The target is a GlcG/HbpS family heme-binding protein from Gammaproteobacteria, and the sequence used here may be a single domain of it. The site is a largely hydrophobic surface where an alanine-rich helix lies beside a sheet and its adjoining loops.

Target sequence: MTKSIATASINRETAVALIDAALAAARAIGIPAAVAVVDATGNLRAFERTDDAPFLTVDVAIDKAWSSASFGFPTHVWNDYVTNDPKVAPLAYRPRMVAVGGGYPILEDGKLIGGIGISGGNYQQDQGKRPAAPPLL

The starting design is a 92-residue minibinder: DDDDDDDDLDDLLDLADKGKVTVEKKKDDDGKDVLQIKADLNNEDDDPEYIIAAQALGIILDDEFSPPTKIEADIDEEDNILTVTLYADDDD

The binder's second helix lies across target Leu18, Ala22, Tyr104, Ile106, Ile116 and Ile118, while its third and fourth strands cover the target helix from Asp20 to Ile29. All structures and binding changes described here are computed, not measured in the lab. Every substitution is in the binder, and each mutant is built on and compared with the best design so far, called the current lead.

Ala73Lys replaces a small side chain on the third strand that rests against target Ala24. The read on this mutant is a large loss in predicted affinity. No reliable bound pose emerges. The strand probably lies too close to the target helix to admit a long, charged side chain.

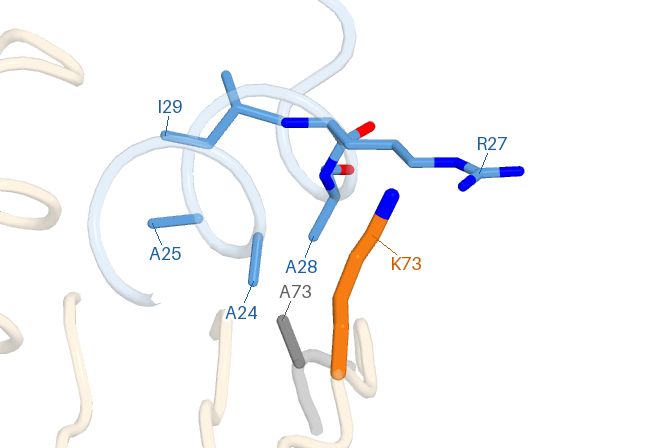
Ala73Lys laid onto the earlier design's pose near target Ala24, Arg27 and Ala28, with the old side chain gray, the new one orange and target residues blue, as in all close-ups. Here and below, any dashes link polar atoms that lie close in one sampled model; the description keeps to bonds found in a majority of the models.

Asp14Arg/Glu49Lys reverses two charges. Asp14, in the first helix, has no stable target contact, whereas Glu49, in the second, touches target Ile118 and Ser119 and hydrogen-bonds to the Gly120 backbone. We'd expect this mutant to bind more weakly than the starting design. Arg14 finds no partner, Lys49 lies against target Gly102, and the binder shifts, losing some packing through its Tyr50 and Ile52. The missing hydrogen bond and a positive charge near target Lys64 are plausible causes, although the two substitutions are not separated.

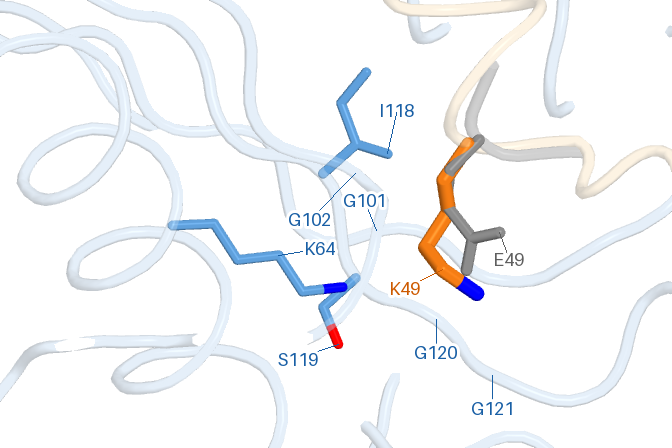
Glu49Lys with target Lys64, Gly102, Ile118, Ser119 and Gly120.

Asp46Tyr changes a loop residue just before the second helix that makes no consistent contact with the target. Predicted recognition of the target improves, and this mutant becomes the current lead. Tyr46 has no consistent partner at this stage either. Elsewhere, binder Pro68 picks up target Ala17 and binder Leu82 loses target Ile29, changes that do not clearly explain the gain.

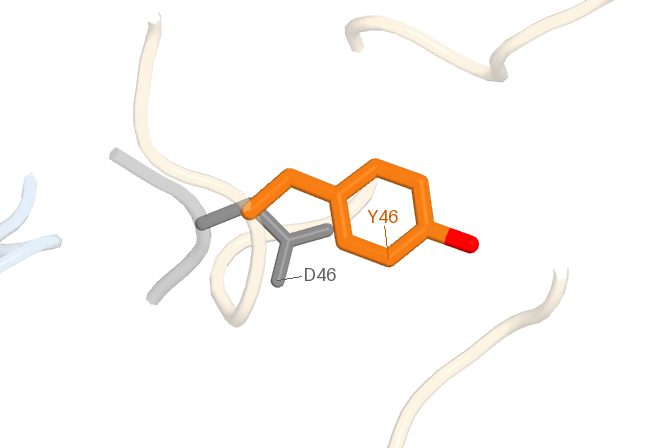
Asp46Tyr, with no target residue close enough to be drawn.

Ala53Glu alters a second-helix residue that sits against target Tyr104. The binder carrying it falls far below the current lead in predicted binding. The model cannot place it on the target with confidence, probably because a larger, charged group is costly to bury against the hydrophobic sheet.

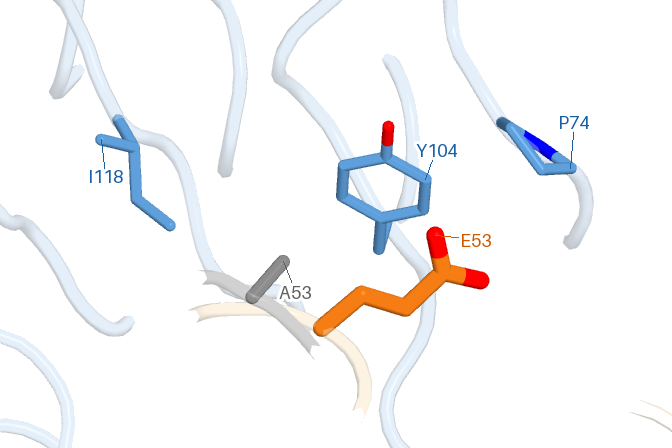
Ala53Glu laid onto the earlier design's pose, beside target Pro74, Tyr104 and Ile118.

Asp63Arg reverses the charge of a loop residue that lies near the similarly charged target Glu108. The prediction is a loss in affinity. Arg63 forms a salt bridge with target Asp109, but the pose moves, and binder Leu12, Leu13 and Pro48 lose their contacts with target Leu107, Tyr104 and Ile31, respectively. An exposed ion pair seemingly does not make up for that packing.

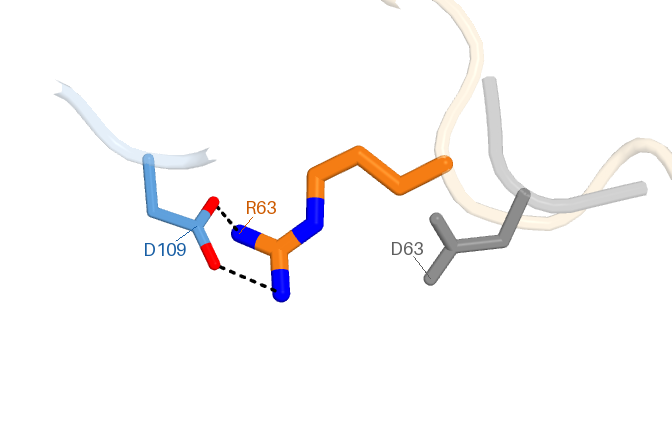
Asp63Arg with target Asp109.

Pro48Leu replaces the proline near the start of the second helix, which touches target Ile31. We'd expect weaker binding than the current lead's. Leu48 reaches both Ile29 and Ile31 of the target, yet binder Leu12, Leu13 and Gln55 lose their contacts. Proline is compact and suits the first turn of a helix, so leucine may seat that helix less well despite touching more.

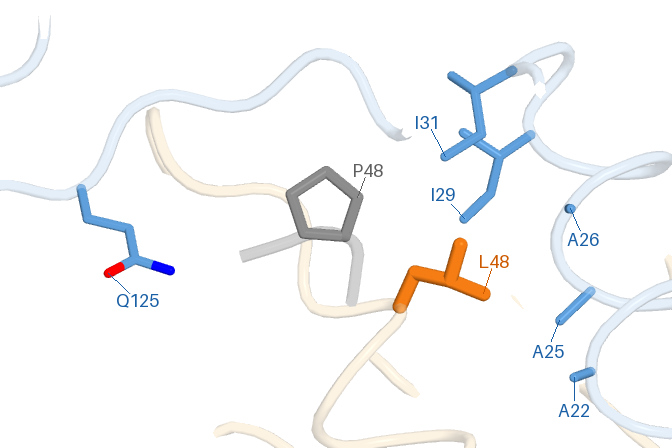
Pro48Leu with target Ala25, Ala26, Ile29 and Ile31.

Leu13Tyr/Ala73Ser changes a first-helix leucine that contacts target Tyr104 and the strand alanine facing target Ala24. Modelled recognition is poorer than in the current lead. Tyr13 and Ser73 hydrogen-bond to the backbones of target Pro105 and Ala24, respectively, and binder Glu49 gains a salt bridge with target Lys64. Polar groups must shed water to make such bonds, which may cancel their value on this surface, but neither substitution can be singled out.

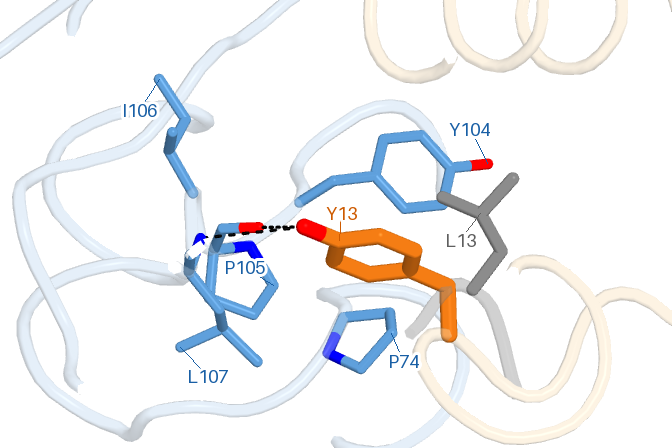
Leu13Tyr with target Tyr104, Pro105, Ile106 and Leu107.

Gln55Asn/Ala56Gly shortens two neighbors in the second helix, where Gln55 touches target Ala25 and Ala56 touches target Leu18 and Ala22. This mutant is predicted to outperform the current lead and replaces it. Asn55 keeps its contact, while Gly56 only grazes target Leu18, Ala21 and Ala22. A few contacts elsewhere drop out, but binder Ile59 gains target Ala21, Leu82 regains target Ile29, and Glu49 pairs with target Lys64. Less bulk may let the two helices settle closer, although the credit belongs to the pair.

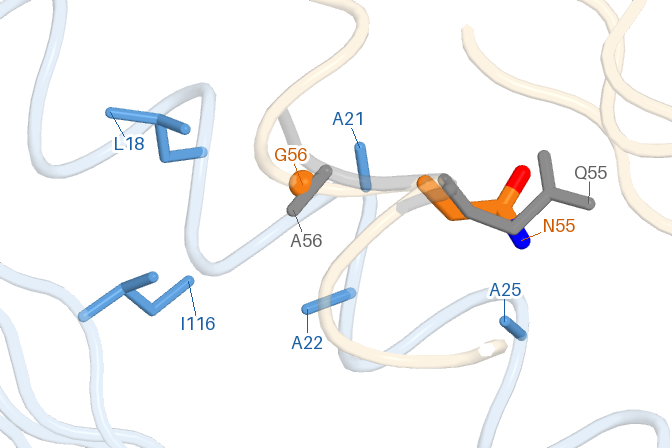
Gln55Asn/Ala56Gly with target Leu18, Ala21, Ala22 and Ala25.

Pro48Leu is now made in this new background, where the proline still rests on target Ile31. The read is a large drop in predicted affinity. Leu48 again spans target Ile29 and Ile31, and binder Ile75 also gains target Ile29. These contacts do not account for the drop, which may instead reflect the loss of proline's rigid backbone.

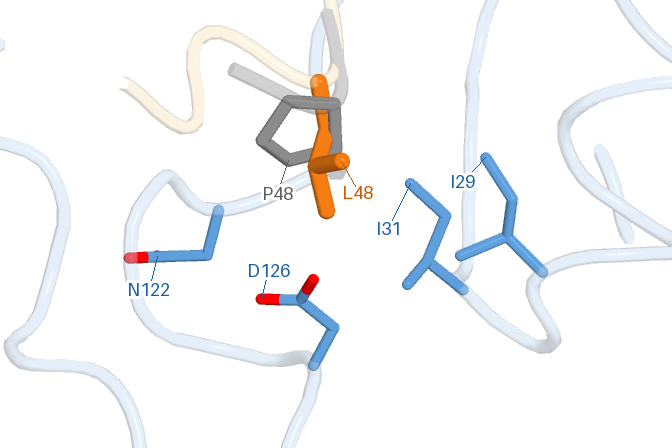
Pro48Leu with target Ile29, Ile31, Asn122 and Asp126.

Ile60Met changes a residue toward the end of the second helix that packs between target Leu18 and Ile106. We'd expect stronger binding than the current lead's, and Met60 is carried forward. It touches the same two residues. Methionine is flexible, unbranched and more at home in a helix than isoleucine, so it probably fits the same hydrophobic space more comfortably.

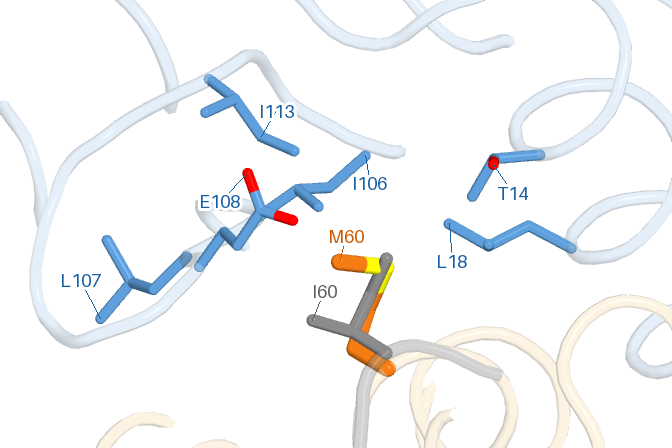
Ile60Met with target Thr14, Leu18, Ile106 and Ile113.

Pro48Leu/Ala53Glu combines substitutions at the proline touching target Ile31 and the alanine that now contacts target Tyr104 and Ile118. Predicted recognition is far poorer than in the current lead. No dependable pose is found. Each substitution is unfavorable alone, and nothing suggests that one compensates for the other.

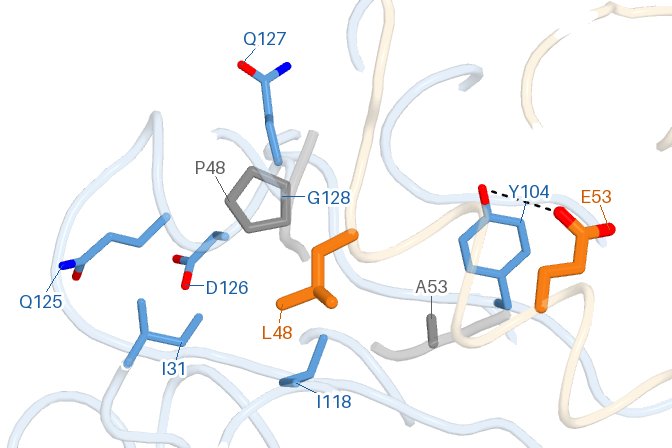
Pro48Leu/Ala53Glu with target Ile31, Tyr104, Ile118 and Gln125.

Pro67Asn replaces a loop proline that touches target Glu13. The mutant roughly matches the current lead in computed binding and is not adopted. Asn67 has no lasting contact, and binder Leu41 loses target Ile29. Both contacts probably contribute little.

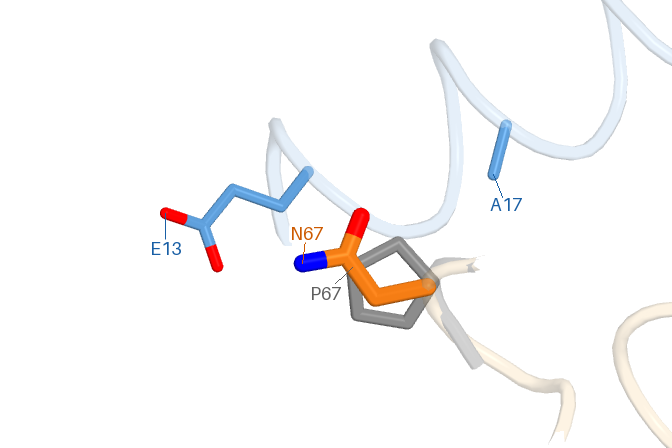
Pro67Asn with target Glu13 and Ala17.

Pro48Leu is next made alone in the lead containing Met60, with the proline again against target Ile31. The prediction is a large loss in affinity. As before, Leu48 touches target Ile29 and Ile31, and binder Ile75 gains target Ile29. The same direction in three backgrounds suggests that proline's shape matters more here than extra hydrophobic reach.

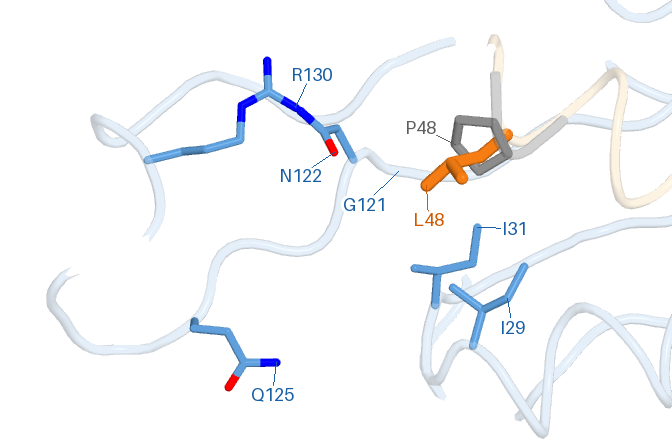
Pro48Leu with target Ile29, Ile31, Asn122 and Gln125.

Leu57Ile swaps in an isomer at a second-helix position that contacts target Tyr104 and Ile116. We'd expect much weaker binding than the current lead's. Ile57 keeps both partners, so the contacts alone offer no explanation. Isoleucine branches next to the backbone, which may suit both the helix and this closely packed spot less well.

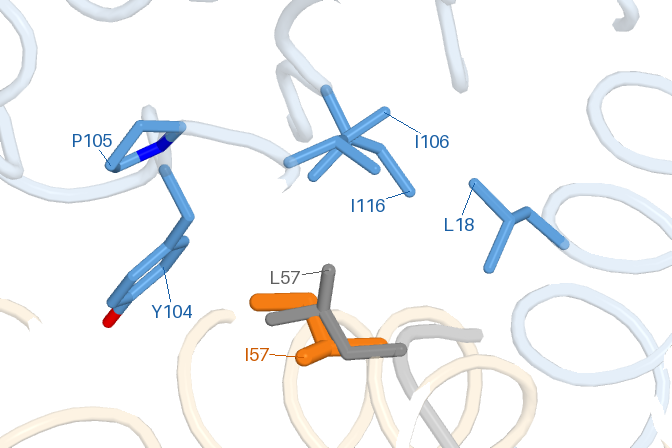
Leu57Ile with target Leu18, Tyr104, Ile106 and Ile116.

Asp63Arg is repeated in the current lead, where the aspartate has no regular target contact. Modelled recognition is far poorer. This time there is no trustworthy pose, so the cause is unclear. Arginine is unfavorable in both backgrounds despite the acidic target residues nearby, perhaps because aspartate helps shape the binder's own loop.

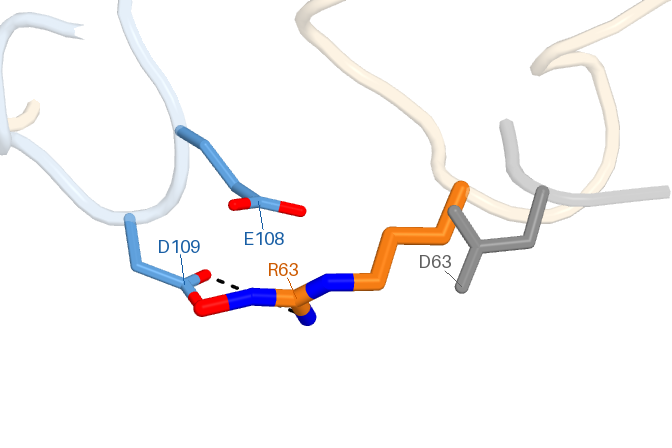
Asp63Arg with target Glu108 and Asp109.

Asp74Glu lengthens a third-strand residue that does not consistently touch the target. The binder carrying it is predicted to bind about as well as the current lead, which stays in place. Glu74 also makes no stable contact. Side chains alternate sides along a strand, so this one probably points away while its neighbors Ala73 and Ile75 face the target.

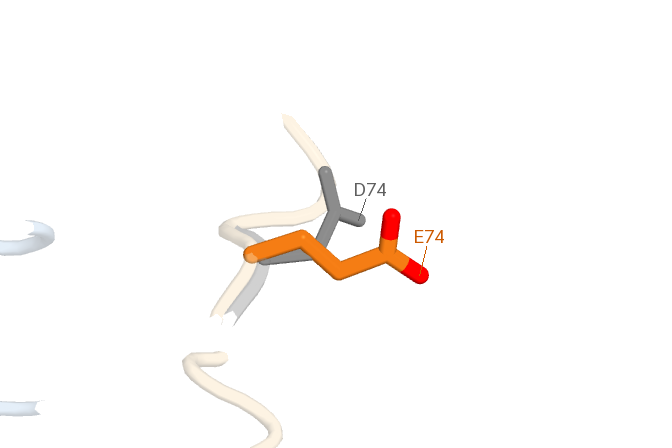
Asp74Glu, with no target residue near enough to be drawn.

Leu12Val shortens a first-helix residue that contacts target Leu107. The read is no real difference in predicted affinity, and Leu12 is kept. Val12 only brushes that target leucine, suggesting that the contact is peripheral.

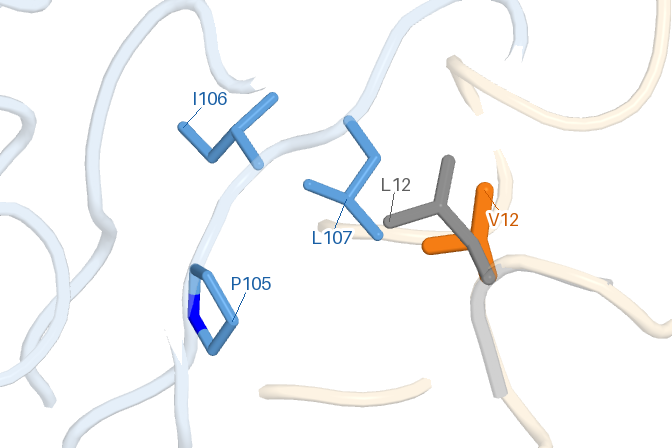
Leu12Val with target Pro105, Ile106 and Leu107.

Gly56Leu adds a bulky side chain where glycine skims target Leu18, Ala21 and Ala22. We'd expect far weaker binding than the current lead's. Leu56 packs against all three, but the binder shifts. Its Glu49 loses the salt bridge with target Lys64, its Asn55 leaves target Ala25, and its Leu57 leaves target Ile116. The leucine probably acts as a wedge between surfaces that need to lie close.

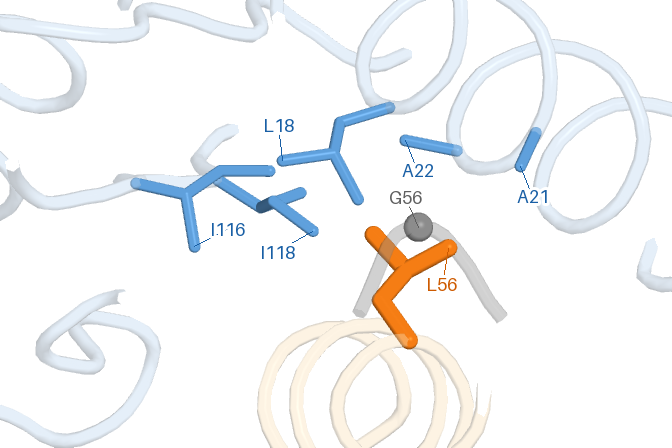
Gly56Leu with target Leu18, Ala21, Ala22, Ile116 and Ile118.

The best design overall carries Asp46Tyr/Gln55Asn/Ala56Gly/Ile60Met. It is predicted to bind far better than the starting design, with a confidently modelled interface in which binder Tyr46 now touches target Pro131.

Final sequence: DDDDDDDDLDDLLDLADKGKVTVEKKKDDDGKDVLQIKADLNNEDYDPEYIIAANGLGIMLDDEFSPPTKIEADIDEEDNILTVTLYADDDD

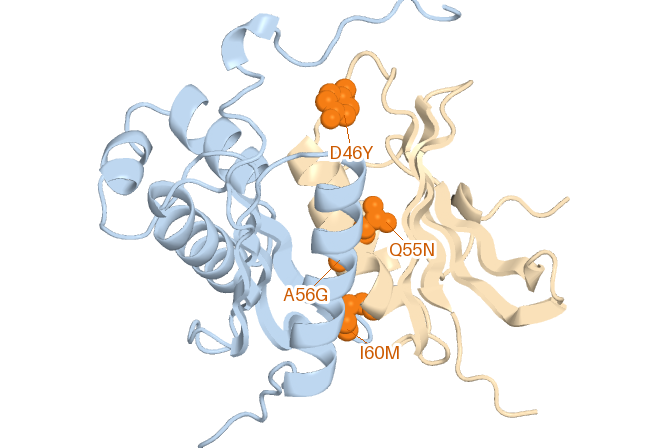
The final complex, with the target pale blue, the binder pale orange and the side chains that differ from the start shown as orange spheres.

Against this target, the predictions favor a closely seated helix with carefully sized hydrophobic side chains. Binder Ile52 covers target Ala22, Ala26 and Ile118, and Ile59 covers target Ala17, Leu18 and Ala21. Leucine is preferred to isoleucine at position 57, against target Tyr104 and Ile116, and methionine to isoleucine at 60, against target Leu18 and Ile106. Small residues suit the close approaches: alanine at 53 and 73, and glycine at 56 together with Asn55. Binder Ile71, Ile75, Leu82 and Val84 complete the cover over the target helix, though they are not varied here.

At the near end of the binder's second helix, the predictions favor Tyr46, Pro48 and an acidic residue at 49, where glutamate pairs with target Lys64 and hydrogen-bonds to target Gly120 and Asn122. Binder positions 12, 67 and 74 tolerate the substitutions tried. The changes to avoid are charged residues at 53 or 73, bulk at 56, leucine at 48, isoleucine at 57 and arginine at 63. Added contacts and polar bonds do not by themselves improve predicted binding, especially when the surrounding packing is disturbed.